Reshaping a Minibinder for an Rrf2 Family Regulator

A lysine with a long, greasy stem and a positive tip projects from a helix of our target, an Rrf2 family transcriptional regulator from the Terrabacteria group. Around it lie more lysines, methionines and tyrosines, and facing it is a 69-residue helical minibinder.

Target sequence: MKINKSVEQATYVLLILALQKKHTPLKSRVLSKTMGVSDSYLKKILMMLKHNELITASASKKVGYQLARPIDEISLKDVLYALELNHNQIEFNHLANNIFDDQDHVEESENKIINTLQAGLSSFYDELDELKLSDLLKDGAYQNGCIDWNAKG

Starting binder: PVLSDEELDELENLSPEEFNERMLEIFKGMPEEDFDESAREIKKHSPKLFEKFLNFFPEYDHEDFRKIQ

A model of the two together, with the target as the first chain:
């Protein structure tokens, strides 16, 4: 499993939105300039976050992106899932049936492999779910925001 | 190239719904350098494909993509 810069950038987008004064929408250019990253790549990340309902895109009154739900309700697991980087299946071709004759032993052994792999994945996602993104912010900083990112650039 | 000419032709002929689903699949896990190159390749391929690509994003992001080289 490769956890790449999309996870980092998505996390910082959500934190920046949570810190924005009055949680007003922010344009992608403000986000990408603040983070010092590619604006075009960040637009890809923003669309994945929007598709998976962590952010909304507003075009009517104030143009930009904002959180779809409070930052204390978003976990690192939610970020990984919104980027569709979760591993939700184990492909198994049952090759042992070509190798061995004892069908009961083969089934038991294959179940041990599959169950072990599944338990590891469950533990990984449980750990990610324990970290709420608000845990990364100081108390009082995110309830109404405290930074005007538009004034900085 | 990140996208072959065959892939670009296929994308151009998809319905809007099929195009959006395919773009999400192509872009998940795609590294930054490949995304930037794919956007340039889409722009160069045809005006029709590029307009479909722009419609994947909110309208206020379209001018930034029109400026890519």
């Amino acid at each position: 499993m490769k956890i790449n810069k999309s996870v980092e950038q998505a996390t910082y987008v959500l934190l920046i939105l949570a810190l924005q004064k009055k949680h007003t929408p922010l344009k992608s250019r403000v986000l990408s300039k603040t983070m010092g990253v590619s604006d075009s790549y960040l637009k890809k990340i923003l669309m994945m976050l929007k598709h998976n309902e962590l952010i909304t895109a507003s075009a009517s009154k104030k143009v930009g992106y904002q959180l779809a739900r409070p930052i204390d309700e978003i976990s690192l697991k939610d970020v990984l899932y919104a980027l569709e980087l979760n591993h939700n299946q184990i492909e198994f071709n049952h090759l042992a049936n070509n190798i061995f004759d004892d069908q009961d032993h083969v089934e038991e052994s294959e179940n041990k492999i599959i169950n072990t792999l599944q338990a590891g994945l469950s533990s990984f996602y449980d750990e990610l779910d324990e970290l709420k993104l608000s845990d990364l912010l100081k108390d009082g900083a995110y309830q109404n925001g405290c930074i005007d990112w538009n004034a900085k650039g | 190239p990140v996208l072959s000419d065959e892939e670009l032709d296929e994308l151009e002929n998809l319905s809007p719904e099929e195009f959006n689903e395919r773009m999400l699949e192509i872009f998940k896990g795609m590294p930054e350098e490949d995304f930037d190159e794919s956007a340039r390749e889409i722009k160069k391929h045809s005006p029709k494909l590029f307009e479909k690509f722009l419609n994947f994003f909110p309208e206020y992001d379209h001018e930034d993509f029109r400026k890519i080289q």

Nothing here comes from a binding experiment: every structure and effect is a prediction. Each variant carries swaps in the binder and is compared with the parent sequence, the best design up to that point.

1. Q: The binder's loop residue Phe57 rests against the target's Lys43 and Met47. What does F57L do? A: Predicted affinity is much lower, and the binder cannot be placed reliably. Leucine is also hydrophobic, but probably covers these two flexible side chains less well than a flat ring.

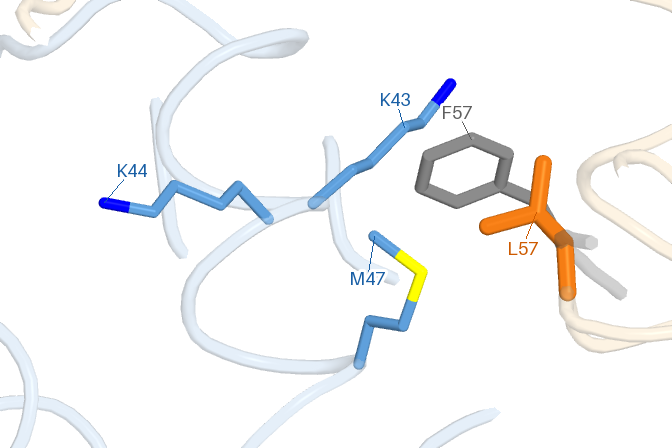
F57L near the target's Lys43, Lys44 and Met47, with the old side chain gray, the new one orange and target residues blue. Here and below, any dashes link polar atoms that lie close in one sampled model; only those that persist from model to model count as bonds in the text.

2. Q: The binder's Glu32 forms a salt bridge with target Lys5 and touches Ser38 and Tyr41, while its Pro58 leans on target Tyr65. How do E32D and P58A fare? A: The pair is computed to be very unfavorable, leaving the binding mode uncertain. Aspartate may be too short to reach Lys5, though either swap could be responsible.

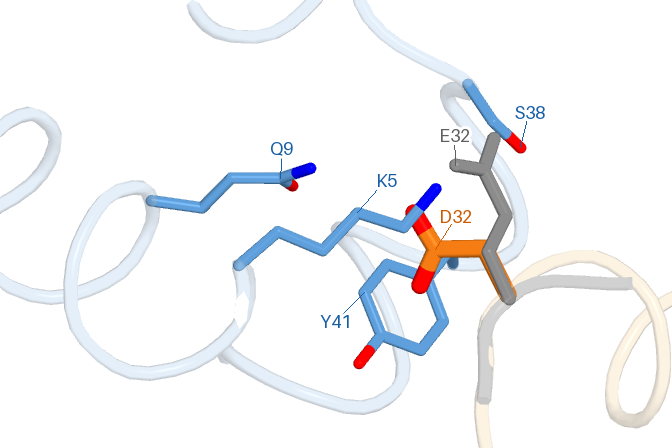
E32D, overlaid on the parent's pose, with target Lys5, Ser38 and Tyr41.

3. Q: In the binder's third helix, Asp36 hydrogen-bonds to target Ser40, and Glu41 has no lasting contact. What follows from D36E and E41Q? A: Predicted affinity is essentially unchanged. The longer Glu36 reaches both Ser38 and Ser40 on the target, without evident benefit, and Gln41 stays out of contact.

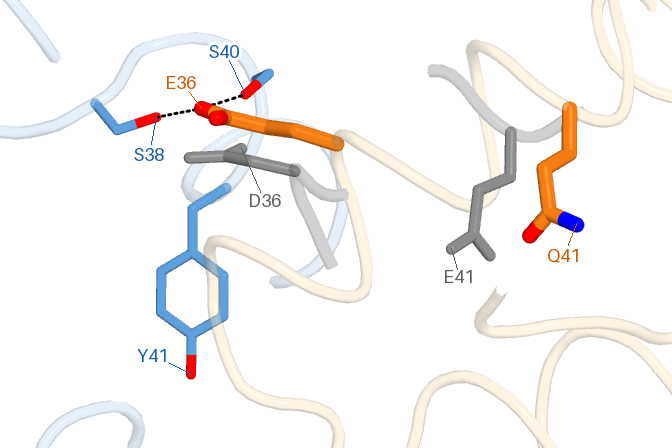
D36E and E41Q, with target Ser38, Ser40 and Tyr41.

4. Q: What about E32G alone, removing the side chain that meets target Lys5, Ser38 and Tyr41? A: The predicted effect is negative, and no dependable pose emerges. This single swap shows that Glu32 matters, probably through its salt bridge and packing, although glycine may also loosen the helix.

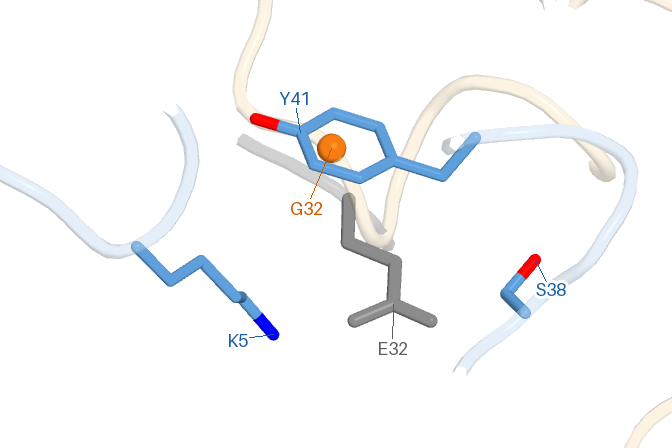
E32G, overlaid on the parent's pose, with target Lys5, Ser38 and Tyr41.

5. Q: Binder Asp36 bonds to target Ser40, and binder Asp64 pairs with target Arg29 and Lys43, close to the like-charged Asp39. What happens with D36Q and D64G? A: Predicted affinity is far lower, with no trustworthy placement. Losing the Asp64 salt bridges is a plausible cause, but the two swaps cannot be separated.

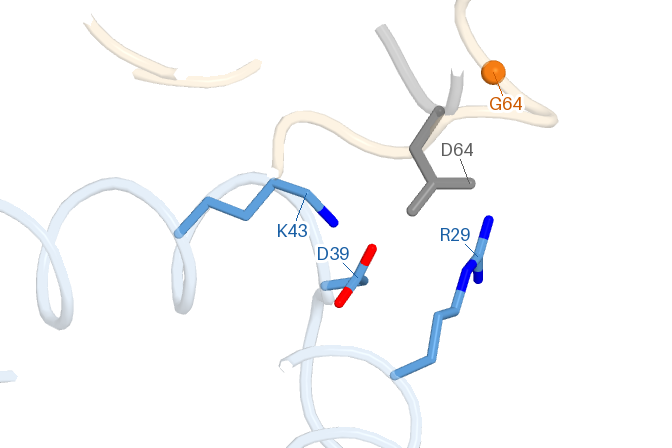
D64G, overlaid on the parent's pose, with target Arg29, Asp39 and Lys43.

6. Q: Binder Glu6 makes no steady contact, while Tyr60 lies along target Val63, Gly64 and Tyr65 and hydrogen-bonds to the Gly64 backbone. How do E6K and Y60D compare? A: Predicted affinity is higher, and this becomes the parent sequence. Lys6 stays clear of the target, and Asp60 touches only Val63. Binder Leu24 gains target Met48, while binder Lys28 loses its salt bridge to Glu84. The contacts do not explain the gain, though an acid may suit this lysine-rich surface.

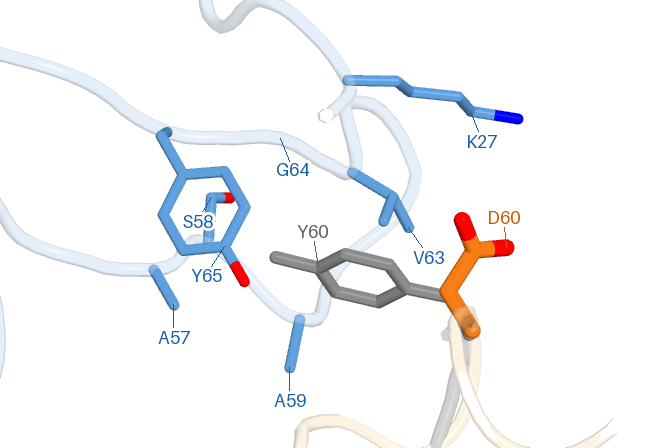
Y60D beside target Lys27, Val63, Gly64 and Tyr65.

7. Q: Binder Phe27 contacts target Lys44 through both its side chain and a backbone hydrogen bond, and Pro31 just grazes target Tyr41. What do F27L and P31S bring? A: The predicted effect is neutral, so the parent sequence stays. Leu27 keeps both interactions and Ser31 remains peripheral, while binder Leu24 slips off Met48. The ring at 27 appears dispensable.

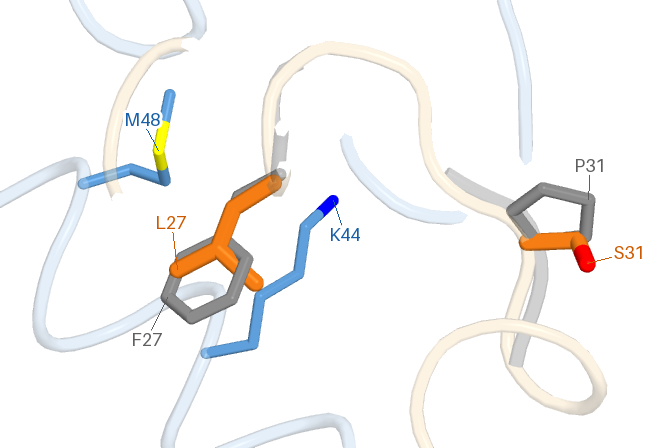
F27L and P31S, with target Lys44 and Met48.

8. Q: Binder Glu32 now hydrogen-bonds to target Ser38 besides meeting Lys5 and Tyr41, and Phe56 sits against target Met47. What is the result of E32D with F56Y? A: This is computed to be strongly unfavorable, and the docking becomes uncertain. Shortening the acid is again suspect, but a hydroxyl beside the nonpolar Met47 could also carry a cost.

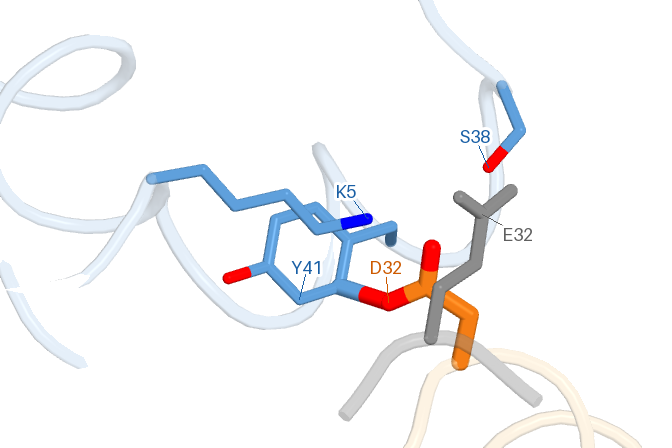
E32D near target Lys5, Ser38 and Tyr41.

9. Q: Binder Asp64 bridges target Arg29 and Lys43, and Phe65 presses against that same lysine. Where do D64K and F65Y lead? A: To much lower predicted affinity and no convincing pose. Lys64 would set a positive charge against two others, a likely source of repulsion. The part played by the new tyrosine is unknown.

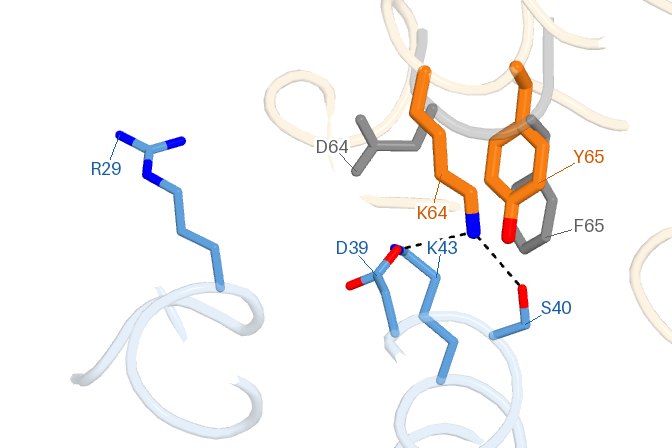
D64K and F65Y, with target Arg29, Asp39, Ser40 and Lys43.

10. Q: Of two binder loop prolines, Pro31 brushes target Tyr41 and Pro58 touches target Met47 and Tyr65. What do P31G and P58L change? A: Predicted affinity hardly moves, and neither swap is kept. Gly31 remains marginal, Leu58 trades Met47 for Ala57 while keeping Tyr65, and binder Asp60 shifts from Val63 to Lys62. Position 58 apparently accepts another nonpolar side chain.

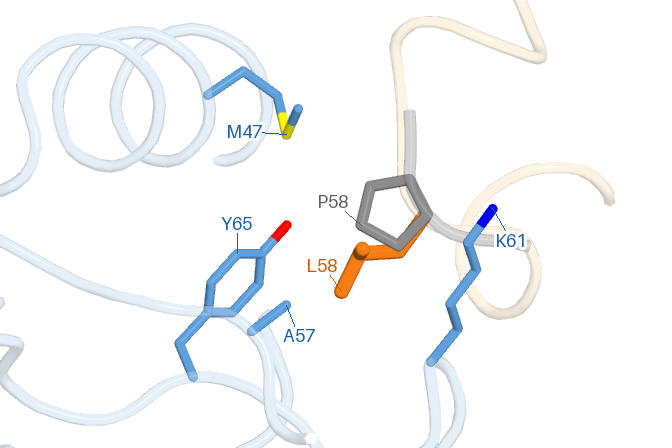
P58L among target Met47, Ala57, Lys61 and Tyr65.

11. Q: Leu24, in the binder's second helix, lies against target Met48 and His51, while the binder's Ser38 has no stable partner. What about L24P and S38M? A: The predicted effect is positive, and both swaps are carried forward. Pro24 keeps the same partners, and Met38 finds none on the target. Binder Lys28 gains target Leu85, and binder Gly29 forms a backbone-to-backbone hydrogen bond with Leu83. Proline may reshape the helix end and seat the following loop, but neither swap is tested alone.

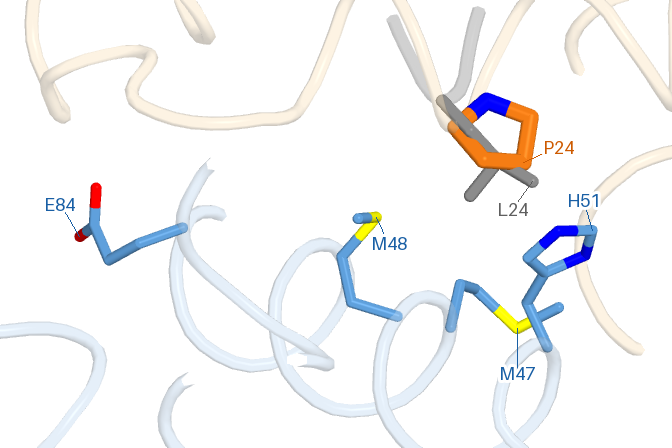
L24P with target Met47, Met48, His51 and Glu84.

12. Q: His62, in the binder's last helix, has no persistent target contact. What does H62R do? A: It is computed to be favorable and joins the parent sequence. Arg62 makes no steady contact either, and target Lys43 even loses its salt bridge with binder Asp61 and its packing with Asp64. The interface offers no explanation, though arginine may stabilize the binder's own helix.

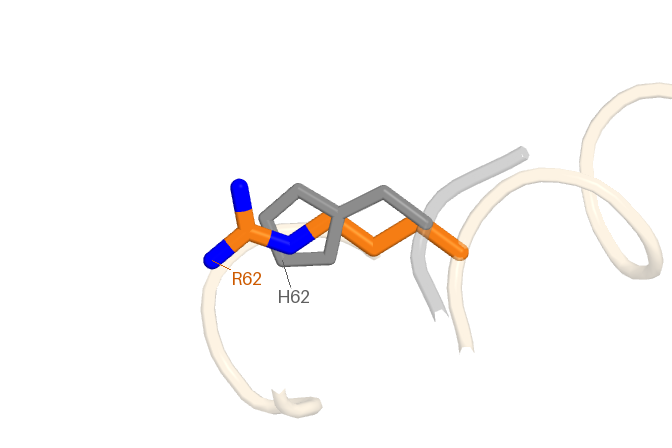
H62R, with no target residue near enough to be drawn.

13. Q: The backbone of binder Met30 hydrogen-bonds to target Tyr41 and Lys44, and Phe56 covers target Met47. How do M30H and F56K turn out? A: Predicted affinity is sharply lower. His30 keeps only the Lys44 bond, and Lys56 leaves Met47 to hydrogen-bond with His51. Binder Phe27 moves from Lys44 and Met48 toward Met47, and Glu32 loses its bond to target Ser38. Replacing hydrophobic cover with a charge probably contributes.

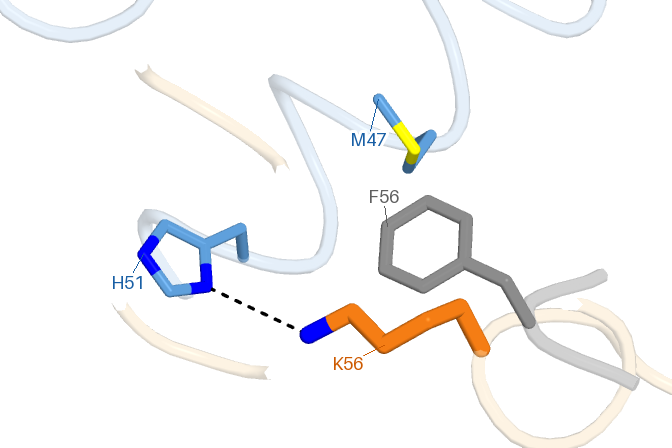
F56K near target Met47 and His51.

14. Q: Binder Phe27 meets target Lys44 and Met48, and Phe57 meets Lys43 and Met47. What comes of F27E and F57W? A: The predicted effect is strongly negative. Trp57 keeps its partners, but Glu27 touches only Met47, and the backbone bonds from binder positions 27 and 30 to Lys44 vanish. A charge seems ill suited to this greasy spot, though tryptophan's bulk may share the blame.

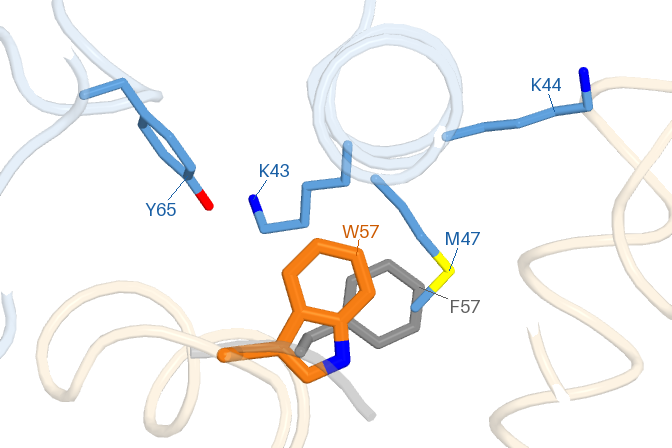
F57W with target Lys43, Lys44, Met47 and Tyr65.

15. Q: Binder Phe27 sits by target Lys44 and Met48, and Glu32 engages target Lys5, Ser38 and Tyr41. What happens with F27Y and E32L? A: Predicted affinity is far lower, and the binder shifts. Tyr27 moves to Met47, Leu32 retains only Tyr41, and binder Phe57 leaves Lys43. Leucine cannot supply glutamate's salt bridge or hydrogen bond, and the added hydroxyl at 27 may also fit poorly.

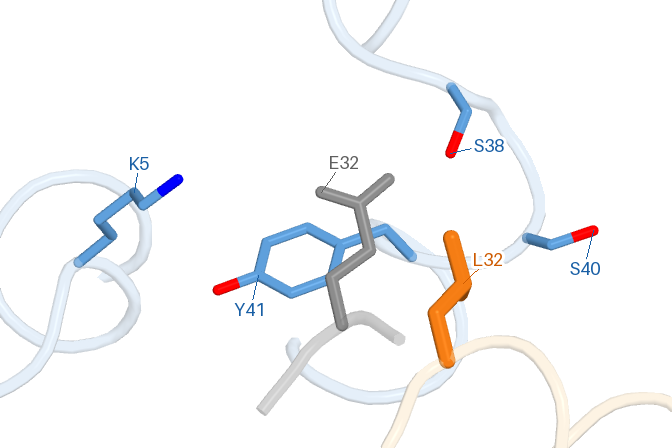
E32L with target Lys5, Ser38, Ser40 and Tyr41.

16. Q: Binder Asp61 nestles against target Lys43 and Tyr65, hydrogen-bonding to the tyrosine. What is the effect of D61E? A: The swap is computed to be unfavorable. Glu61 preserves those contacts, while target Met47 loses binder Pro58 and gains Phe27. The extra carbon may nudge the neighboring loop out of place, but the contacts give no firm answer.

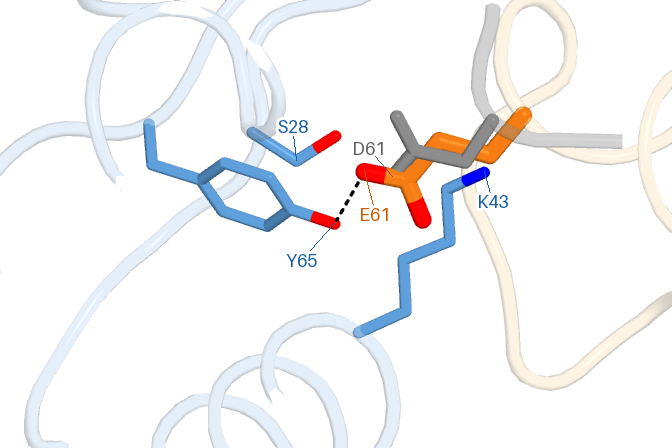
D61E near target Ser28, Lys43 and Tyr65.

17. Q: Binder Asp61 touches target Lys43 and Tyr65, and binder Phe65 also flanks Lys43. How do D61N and F65L do? A: Predicted affinity is much lower, and the model settles on no clear arrangement. The lysine loses a nearby negative charge and an aromatic neighbor together, and either loss could matter.

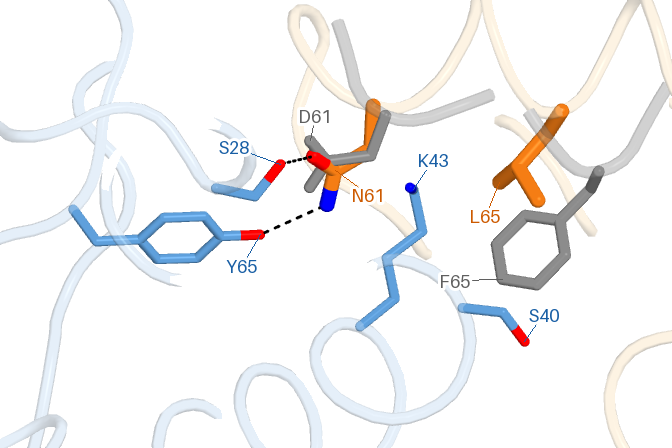
D61N and F65L, with target Ser28, Ser40, Lys43 and Tyr65.

18. Q: Binder Phe27 contacts target Lys44 and Met48, while binder Glu41 has no regular partner. What do F27L and E41Q do together? A: Predicted affinity is higher, and both are kept. Leu27 preserves the packing and backbone bond, Gln41 stays out of contact, and binder Asp36 lets go of Ser40. Each swap appeared earlier in a neutral pair, so the gain may depend on their combination or on the changed parent sequence.

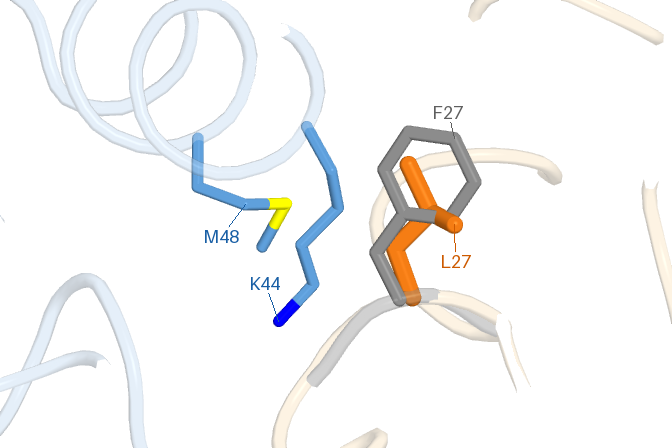
F27L beside target Lys44 and Met48.

That last variant is the best overall, carrying E6K, L24P, F27L, S38M, E41Q, Y60D and H62R. Its predicted affinity is far higher than the starting binder's, and its interface is modelled with confidence.

Final binder: PVLSDKELDELENLSPEEFNERMPEILKGMPEEDFDEMARQIKKHSPKLFEKFLNFFPEDDREDFRKIQ

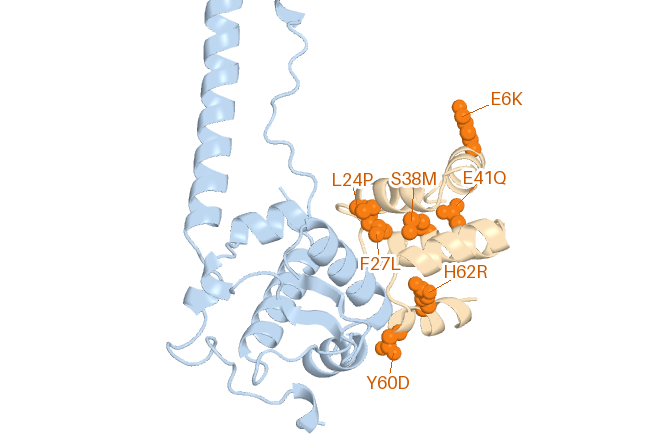
The final complex, with the target pale blue, the binder pale orange and side chains that differ from the start as orange spheres.

So what does this target want? The predictions favor acids facing its positive charges: binder Glu32 at Lys5, Asp64 between Arg29 and Lys43, and the short Asp61 by Lys43 and Tyr65. They also favor nonpolar cover for the target's methionines and lysine stems, with phenylalanine at binder positions 56, 57 and 65, leucine or phenylalanine at 27, and proline at 24. Single swaps support Glu32, Phe57 and Asp61, while the other preferences rest on paired swaps.

The binder's backbone contributes too, with positions 27 to 30 hydrogen-bonding to target Tyr41, Lys44 and Leu83. Position 31 is permissive, 58 accepts leucine, and 60 needs no aromatic ring. Residues outside the interface deserve attention, as Arg62 shows.

The predictions argue against shortening or removing the acid at 32, lengthening the one at 61, losing or reversing the charge at 64, trimming Phe57 to leucine, and putting charges or hydroxyls at 27 or 56.